A binder for this site on DNA-3-methyladenine glycosylase II, a DNA repair enzyme from Bacillota, faces a mixed surface. It has to cover aromatic and aliphatic side chains while leaving the charged and polar groups among them with partners or access to water.

Target sequence: MTEKKGGFTMTTMHHLDDQSPAIQHLVKVDKRLAKLIATIGPIDYHISDNSYGYLVANIVGQMLSNKVAAVILKRLQELCGGHITMLAIKNLSDDAIHGVGLSKSKVGYIRSLTTAVETGQVDFASYPAMSDEAVLKDLTTIRGIGNWSAKMYLFSVLDRPDVLPVEDKAFLQGYGWLYKTTDFSAAAVRKKAEKWRPYRTIAAKYLYRAVDLGLTKTPFHLFKD

Starting minibinder, 63 residues: MKEYSFGYNYMLSLIALLEFPNMSAEQALEYVKRIGMKKEEAKELLRIFFPPEEAEKVIKKLD

Folding the sequences together gives this model.
């Protein structure tokens, strides 16, 4: 739930600029990343306060194009009365949920998530105090939630600053572009990213932005404009 | 690398849609601009969620 002061959301929007300790660290330890950060400039990002809704949305979107996932998620929201909540999902039949365009497997994954939360097997309120590894292990016990999905939850809901998304193709595209490498083994990426600690999430955000802005379509040059 | 679908920007799109029920089309435009969503993705989401006339009115502001 966000505050109702002017604008859309005020307490969950975060800002990164040259006053941010994370930016100061990354610029100091990595000249290539420093150039990228300078090129992109300050960024804002949203931290969701809706753990359940976020994980449902993640399940909905698996293996789908952005457009198809958005259409299906909107249908599910409408079916839920505007907001995807555990209560709304419980009041819907499997056939109704399937009817928005979700496979029977995904309906089952959503039911498994809902049950895990209701029974206390998953306790979102405990997560802020838990390590990244503990949260990842806990979330991946839910059928339909793997390492990538759990890492995106750490990024987008818990705002964890030191998560390295080695499984993410967009991250690897930016990484390969910035460092002029095709060695995408997890070991190689982890070794290169050590200097980013404790801000590996923040570094990854800039690599994602490079991909999103189309910067990776031309070669990276450290010493040219 | 099992659950890869589309990476981080894809999840930004899904988060935006979870927030859109609380927003006018004008607020949703400001939101997608502020978080740095790709212009074409933002247009697509606005068209999906908001009535056509409202969506097209705000999309013009993305240039």
């Amino acid at each position: 739930m966000t505050e109702k002061k002017g604008g859309f959301t005020m307490t969950t929007m975060h800002h990164l600029d040259d006053q941010s300790p994370a930016i100061q660290h990354l610029v100091k330890v990595d000249k290539r990343l420093a150039k990228l950060i300078a090129t992109i400039g300050p960024i804002d990002y949203h931290i969701s306060d809706n753990s359940y809704g976020y994980l449902v949305a993640n399940i909905v979107g698996q293996m789908l194009s952005n457009k198809v996932a958005a259409v299906i998620l909107k249908r599910l929201q409408e079916l839920c009365g505007g907001h995807i909540t555990m209560l709304a999902i419980k009041n819907l039949s499997d056939d109704a949920i399937h009817g928005v365009g979700l496979s029977k497997s995904k309906v089952g994954y959503i039911r498994s998530l809902t049950t895990a939360v209701e029974t206390g097997q998953v306790d979102f309120a405990s997560y802020p105090a838990m390590s990244d590894e503990a949260v990842l292990k806990d979330l991946t016990t839910i059928r339909g939630i793997g390492n990538w999905s759990a890492k995106m939850y750490l990024f987008s809901v818990l705002d964890r600053p030191d998560v390295l998304p080695v499984e993410d193709k967009a991250f690897l595209q930016g990484y390969g572009w910035l460092y002029k490498t095709t060695d995408f083994s997890a070991a190689a990426v982890r070794k290169k990213a050590e200097k980013w600690r404790p801000y590996r999430t923040i570094a990854a955000k800039y690599l994602y932005r490079a991909v999103d802005l189309g910067l990776t379509k031309t070669p990276f040059h450290l010493f040219k404009d | 690398m099992k659950e890869y679908s589309f990476g981080y920007n894809y999840m930004l799109s899904l988060i935006a849609l979870l927030e859109f029920p609380n927003m006018s089309a004008e607020q949703a435009l400001e939101y997608v601009k502020r978080i740095g969503m790709k212009k074409e993705e933002a247009k697509e989401l606005l068209r999906i969620f908001f009535p056509p006339e409202e969506a097209e009115k705000v999309i013009k502001k993305l240039d």

All structures and effects on binding here come from computed models of the complex, not from measurements. Each mutant is made from the current lead, initially the starting design, and compared with it. Mutations are always in the binder, and target residues are marked as such.

## I15N and I48V

Would I15N with I48V hurt how this binder sticks to the target?

Result: No, no real effect is predicted. In helix 1, position 15 trades packing on target Y54 for a hydrogen bond to the backbone of target H46. In helix 3, the shorter V48 loses target K67, but its backbone bonds to target K74. These exchanges may cancel, and neither mutation is kept.

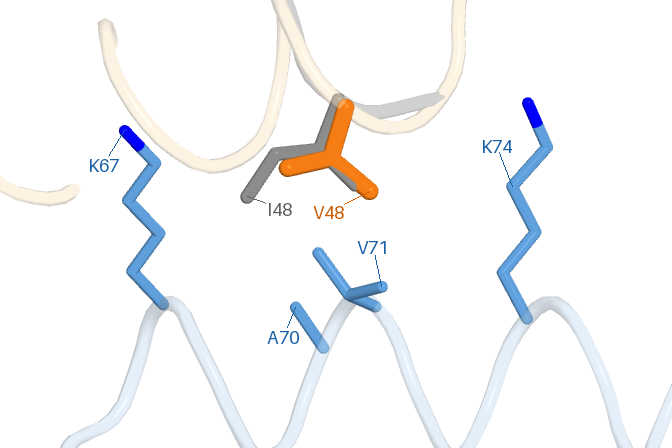
I48V beside target K67, A70, V71 and K74, with the old side chain gray, the new one orange and target residues blue. Only one of the repeated predictions is pictured each time, with dashes for its possible hydrogen bonds; some don't hold up in repeat predictions, and the text doesn't count them.

## L18V and R34M

If the L18V, R34M mutant were built, would it beat the current lead?

Result: Probably not; it is predicted to fall far short. V18 in helix 1 leaves target G53 and A57 for N50. M34 in helix 2 still touches target D44 but, being uncharged, cannot keep the salt bridge. The binder shifts, and either loss could be responsible.

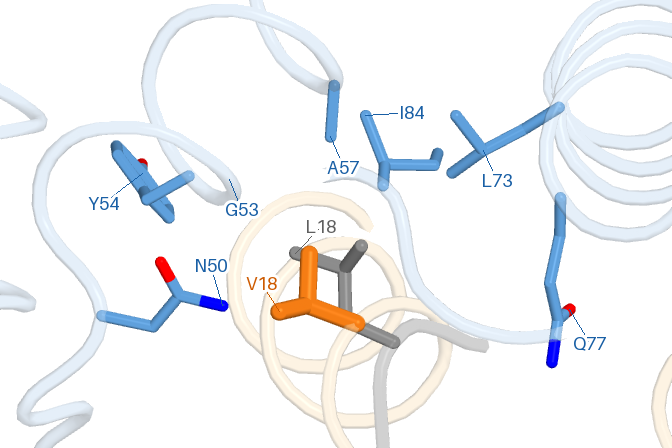
L18V with target N50, G53, Y54 and A57.

## Y4T and E30V

Are Y4T and E30V worth making?

Result: Probably, yes. Binding is predicted to improve, and this mutant becomes the current lead. In the N-terminal loop, T4 keeps target W148 but gives up D168, while V30 in helix 2 only grazes target M10. The binder resettles, bringing its F6 against target G61, N66 and A69. A smaller residue 4 may allow this, though neither mutation is tested alone.

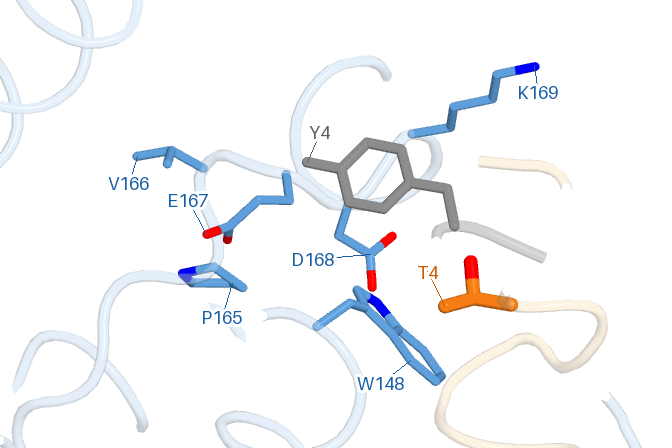
Y4T with target W148, D168 and K169.

## E3R and L45I

If E3R and L45I were made, would binding suffer?

Result: Yes, it is expected to suffer. Loop position 3 moves from brushing target Q62 and M63 to brushing W148, and position 45 in helix 3 loses a faint touch on target A70. Such marginal contacts explain little, although the binder's Y10 and E19 also lose hydrogen bonds.

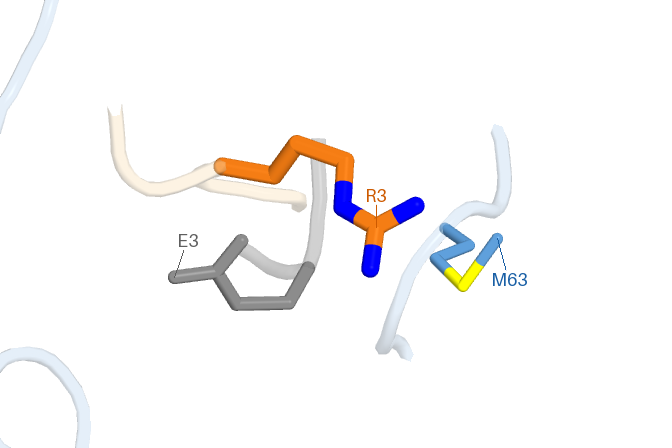
E3R near target M63, with the old binder laid onto the new pose.

## Y8H and E19V

Would Y8H with E19V weaken the binder's hold?

Result: Yes, it is predicted to hurt badly. In helix 1, H8 bonds to target R209 and D212 but forfeits tyrosine's contacts with target F155 and K205. V19 removes a like charge near target D49, along with hydrogen bonds to target H46 and S48. The binder moves, and the losses apparently outweigh any relief of repulsion.

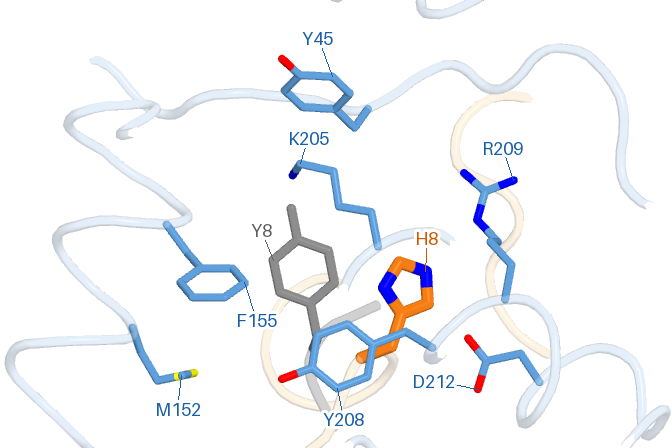
Y8H with target F155, K205, Y208, R209 and D212.

## I15N and V30E

Would a mutant carrying I15N and V30E outdo the current lead?

Result: Probably not; modelled binding is far weaker. N15 barely reaches target Y54, where isoleucine packs, and the restored E30 grazes target F8 instead of M10. The binder shifts, pulling F6 off target N66 and A69. Since I15N is tolerated in the first mutant, its cost may depend on context, or V30E may contribute.

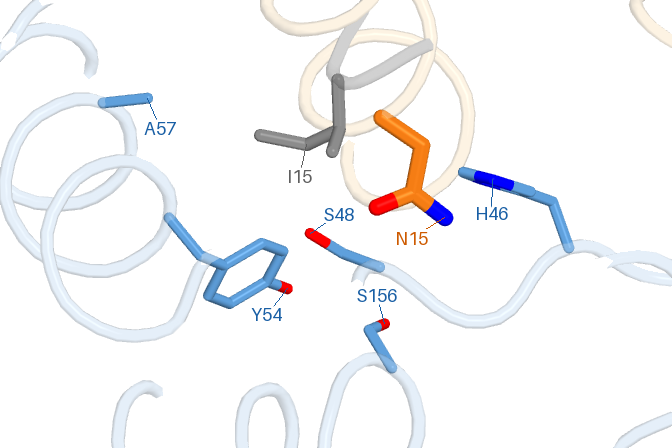
I15N with target H46, S48, Y54 and S156.

## Y10M and K38N

Is Y10M with K38N worthwhile?

Result: Probably not; binding is predicted to fall. M10 in helix 1 still lies against target N66 but has no hydroxyl to bond to its backbone. Loop residue N38 adds a bond to the backbone of target D212. That may not cover the losses, which include the binder's Y8 packing on target K205.

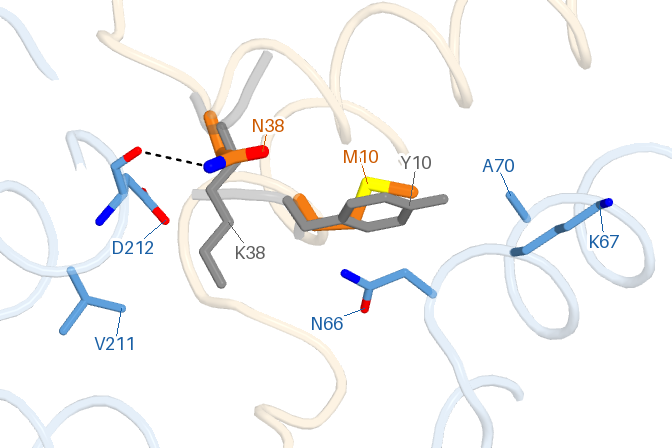
Y10M and K38N with target N66, A70 and D212.

## L14W and I35Y

Would binding suffer with L14W and I35Y?

Result: Yes, a large loss is predicted. W14 in helix 1 leaves target A70 for Y54, N58, G61 and W148. Y35 in helix 2 bonds to target H46, but the backbone bond to target R209 disappears. Both rings find new neighbours, yet their bulk may be what displaces the binder, costing contacts at its F6 and Y8.

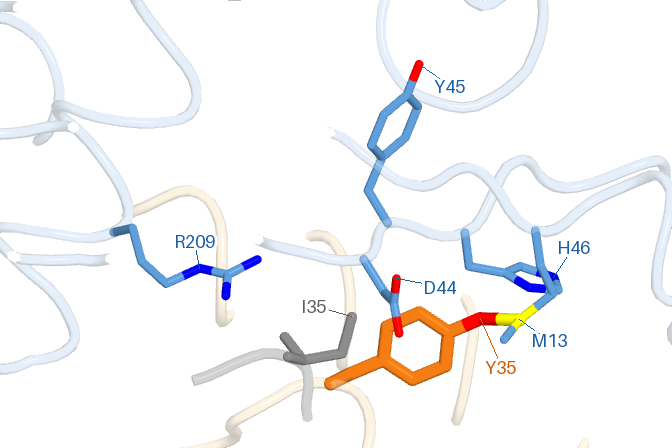
I35Y with target M13, D44, Y45, H46 and R209.

## L18R and Y31N

Would L18R with Y31N hurt binding?

Result: Yes, it is predicted to hurt greatly. L18 rests on target L73 and Q77, and Y31 in helix 2 on target F8, M13 and H46. Their replacements barely reach the target, and the binder repositions. Charged or small polar side chains seem poor substitutes on these partly hydrophobic patches, though the two effects cannot be separated.

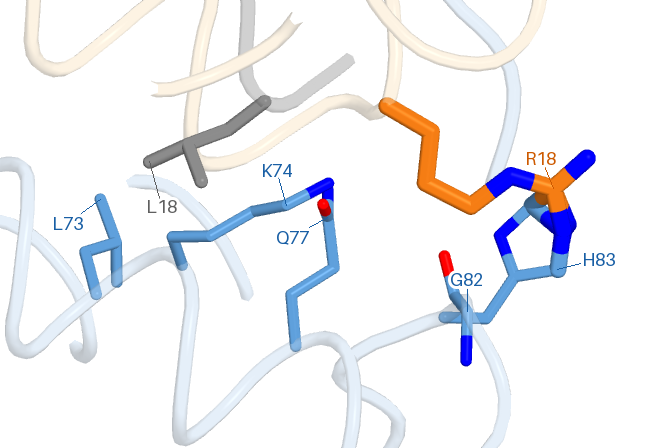
L18R with target L73, Q77, G82 and H83.

## G7N and F49L

Assuming the G7N, F49L mutant were built, would it bind better than the current lead?

Result: Probably not; it is expected to fall short. Where glycine only brushes target N66, loop residue N7 bonds to target N66 and D212. In helix 3, however, L49 barely meets target K74, on which phenylalanine packs. Losing that ring, or glycine's flexibility, may outweigh the new bonds.

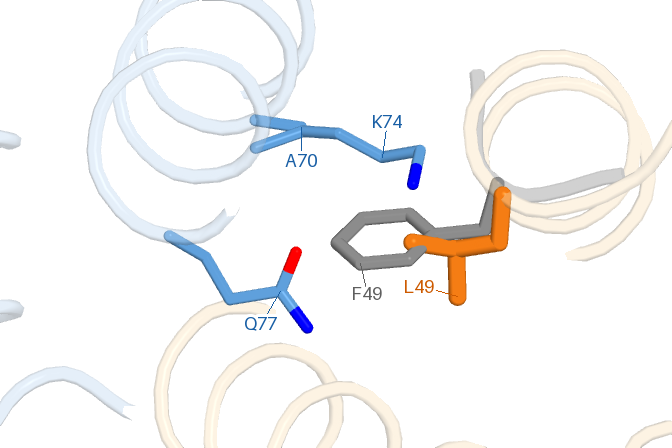
F49L with target A70, K74 and Q77.

## S5A and V30M

Are S5A and V30M worth adopting?

Result: Not for binding; no change is expected. Loop residue A5 gives up serine's bonds to the backbone of target G61 and L64 and leans on target W148, perhaps an even trade. M30 makes no steady contact, where valine has only a faint one.

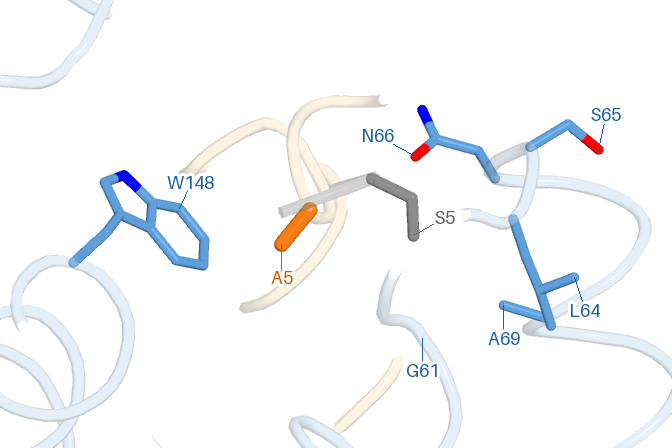
S5A with target G61, L64 and W148.

## T4Y and I15N

If T4Y and I15N were made, would binding suffer?

Result: Yes, computed binding drops sharply. The restored Y4 loses threonine's packing on target W148, and N15 again swaps target Y54 for the H46 backbone. The binder shifts, and F6 leaves target G61, N66 and A69. Both mutants that pair I15N with a reversion fare badly, so the blame cannot be assigned.

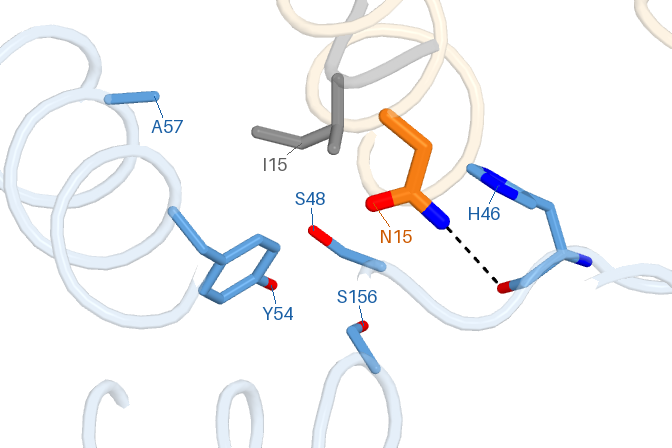
I15N with target H46, Y54 and A57.

## L12I and I35A

Would L12I with I35A loosen the binder's grip?

Result: No, the prediction shows no real effect. I12 in helix 1 firms up light contacts with target H46 and S156. A35 loses target M13 and Y45 but retains the backbone bond to target R209. The larger side chain at 35 may be dispensable, or I12 may compensate.

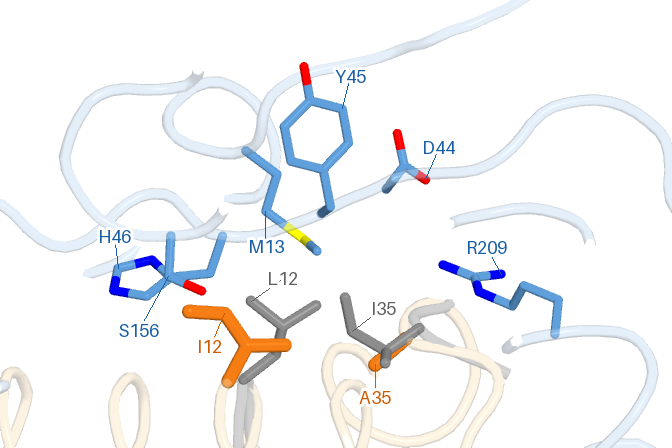
I35A and L12I with target M13, Y45, H46, S156 and R209.

## M11F and I48V

Would the M11F, I48V mutant beat the current lead?

Result: Probably not; they are predicted to be even. F11 in helix 1 covers target Y54, A57 and N58, just as methionine does. V48 loses target K67 but holds A70, V71 and K74. Both sites appear to accept more than one hydrophobic shape.

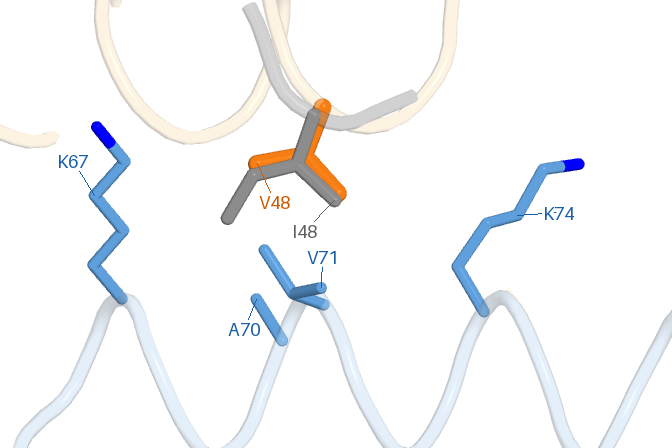
I48V with target K67, A70, V71 and K74.

## Y10F and Q27M

Is it worth making Y10F and Q27M?

Result: Not for binding, which is expected to stay level. F10 loses the bond to the backbone of target N66 but packs on target N66 and A70. M27 in helix 2 settles more firmly on target F8. Set beside the Y10M mutant, this suggests that the ring matters more than the hydroxyl, though both carry second mutations.

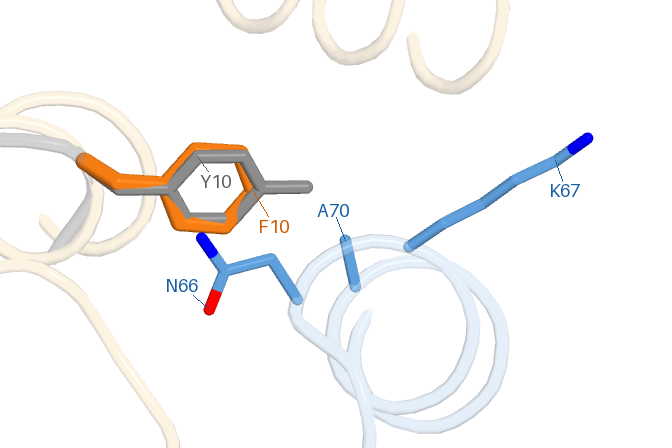
Y10F with target N66, K67 and A70.

## F6I and N9M

Would binding suffer if F6I and N9M were made?

Result: No, it is actually predicted to improve, and this mutant becomes the current lead. Loop residue I6 releases target G61 and N66, keeps A69, and forms a backbone-to-backbone hydrogen bond with target L64. In helix 1, N9 offers only a bond to target D212, whereas M9 bonds to it through the backbone and lies along target R209, D212 and L213. The backbones of the binder's G7 and Y8 also gain bonds. Better backbone pairing and broader packing plausibly both help.

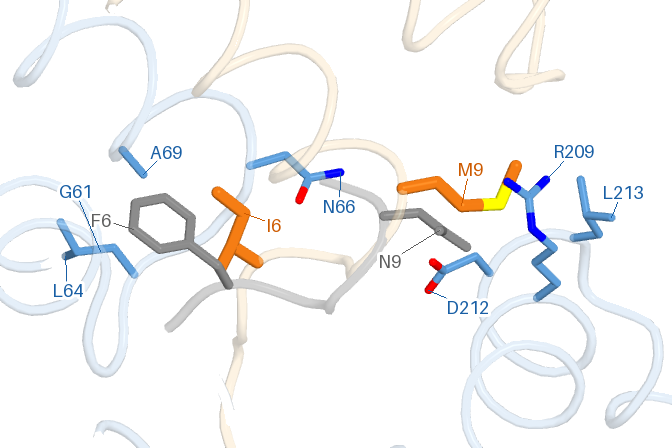
F6I and N9M with target L64, A69, R209, D212 and L213.

## E3D and Q27A

Would E3D with Q27A hurt how the binder sticks?

Result: No, little effect is predicted. The shorter D3 loses a slight touch on target M63, while A27, unlike glutamine, contacts the target's own E3. Both positions seem peripheral.

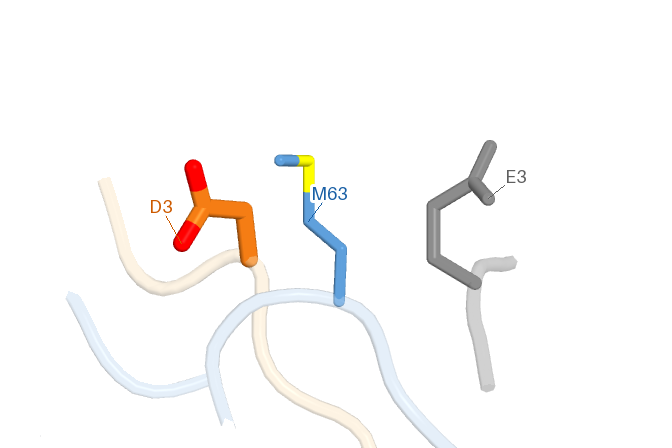
E3D near target M63, with the old binder laid onto the new pose.

## N22W and R34K

If built, would the N22W, R34K mutant surpass the current lead?

Result: Probably not; modelled binding is about even. Loop position 22, previously without steady contact, reaches target K5 and G7 to no evident benefit. K34 preserves the packing on target M13 and the salt bridge to target D44, and adds M10, suggesting that either positive side chain serves.

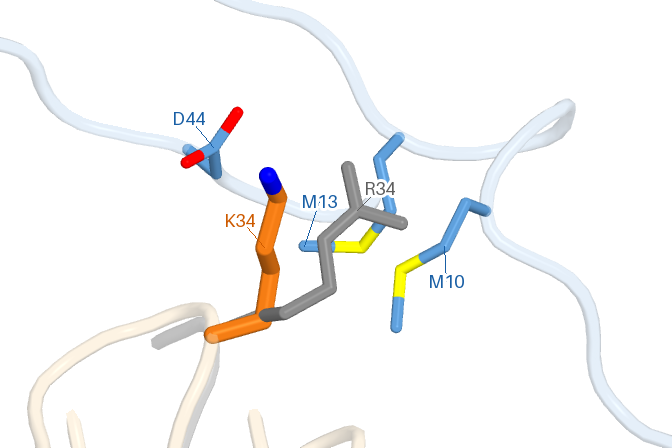
R34K with target M10, M13 and D44.

## Which design comes out ahead?

The best design carries Y4T, F6I, N9M and E30V. It is predicted to bind far better than the start, and its interface is modelled with confidence.

Final sequence: MKETSIGYMYMLSLIALLEFPNMSAEQALVYVKRIGMKKEEAKELLRIFFPPEEAEKVIKKLD

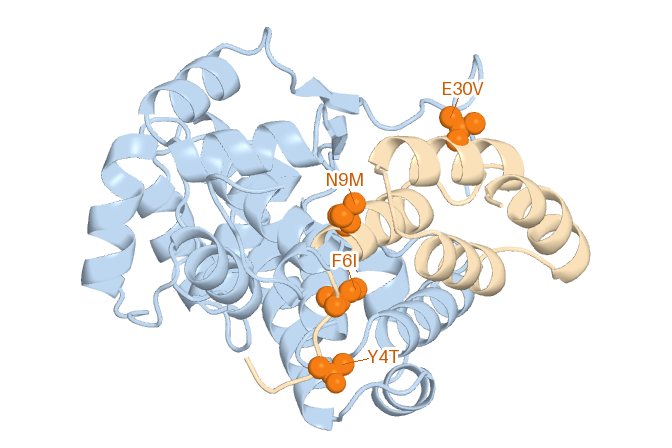
The final complex, with the target pale blue, the binder pale orange and side chains that differ from the start as orange spheres.

## What does this target want from a binder?

Because mutations come in pairs, preferences at single positions are inferences. The predictions favor a compact N-terminal loop, with T4 and I6, whose backbone bonds to target L64 and N66. In helix 1, they favor tyrosine at 8 against target K205 and Y208, methionine at 9 along target R209 and L213, and an aromatic ring at 10 by target N66 and A70. Aliphatic residues suit 14, 15 and 18, covering target Y54, A70 and L73.

Beyond that helix, they favor Y31 on target M13 and H46, a positive charge at 34 for target D44, and F49 against target K74. Positions 11 and 48 tolerate the hydrophobic swaps tried.

The predictions argue against bulky rings at 14 and 35 together, shortening or charging L18, and replacing Y8 and E19 together. New contacts alone do not ensure a predicted gain, and every large predicted loss comes with a shift of the binder that breaks existing ones.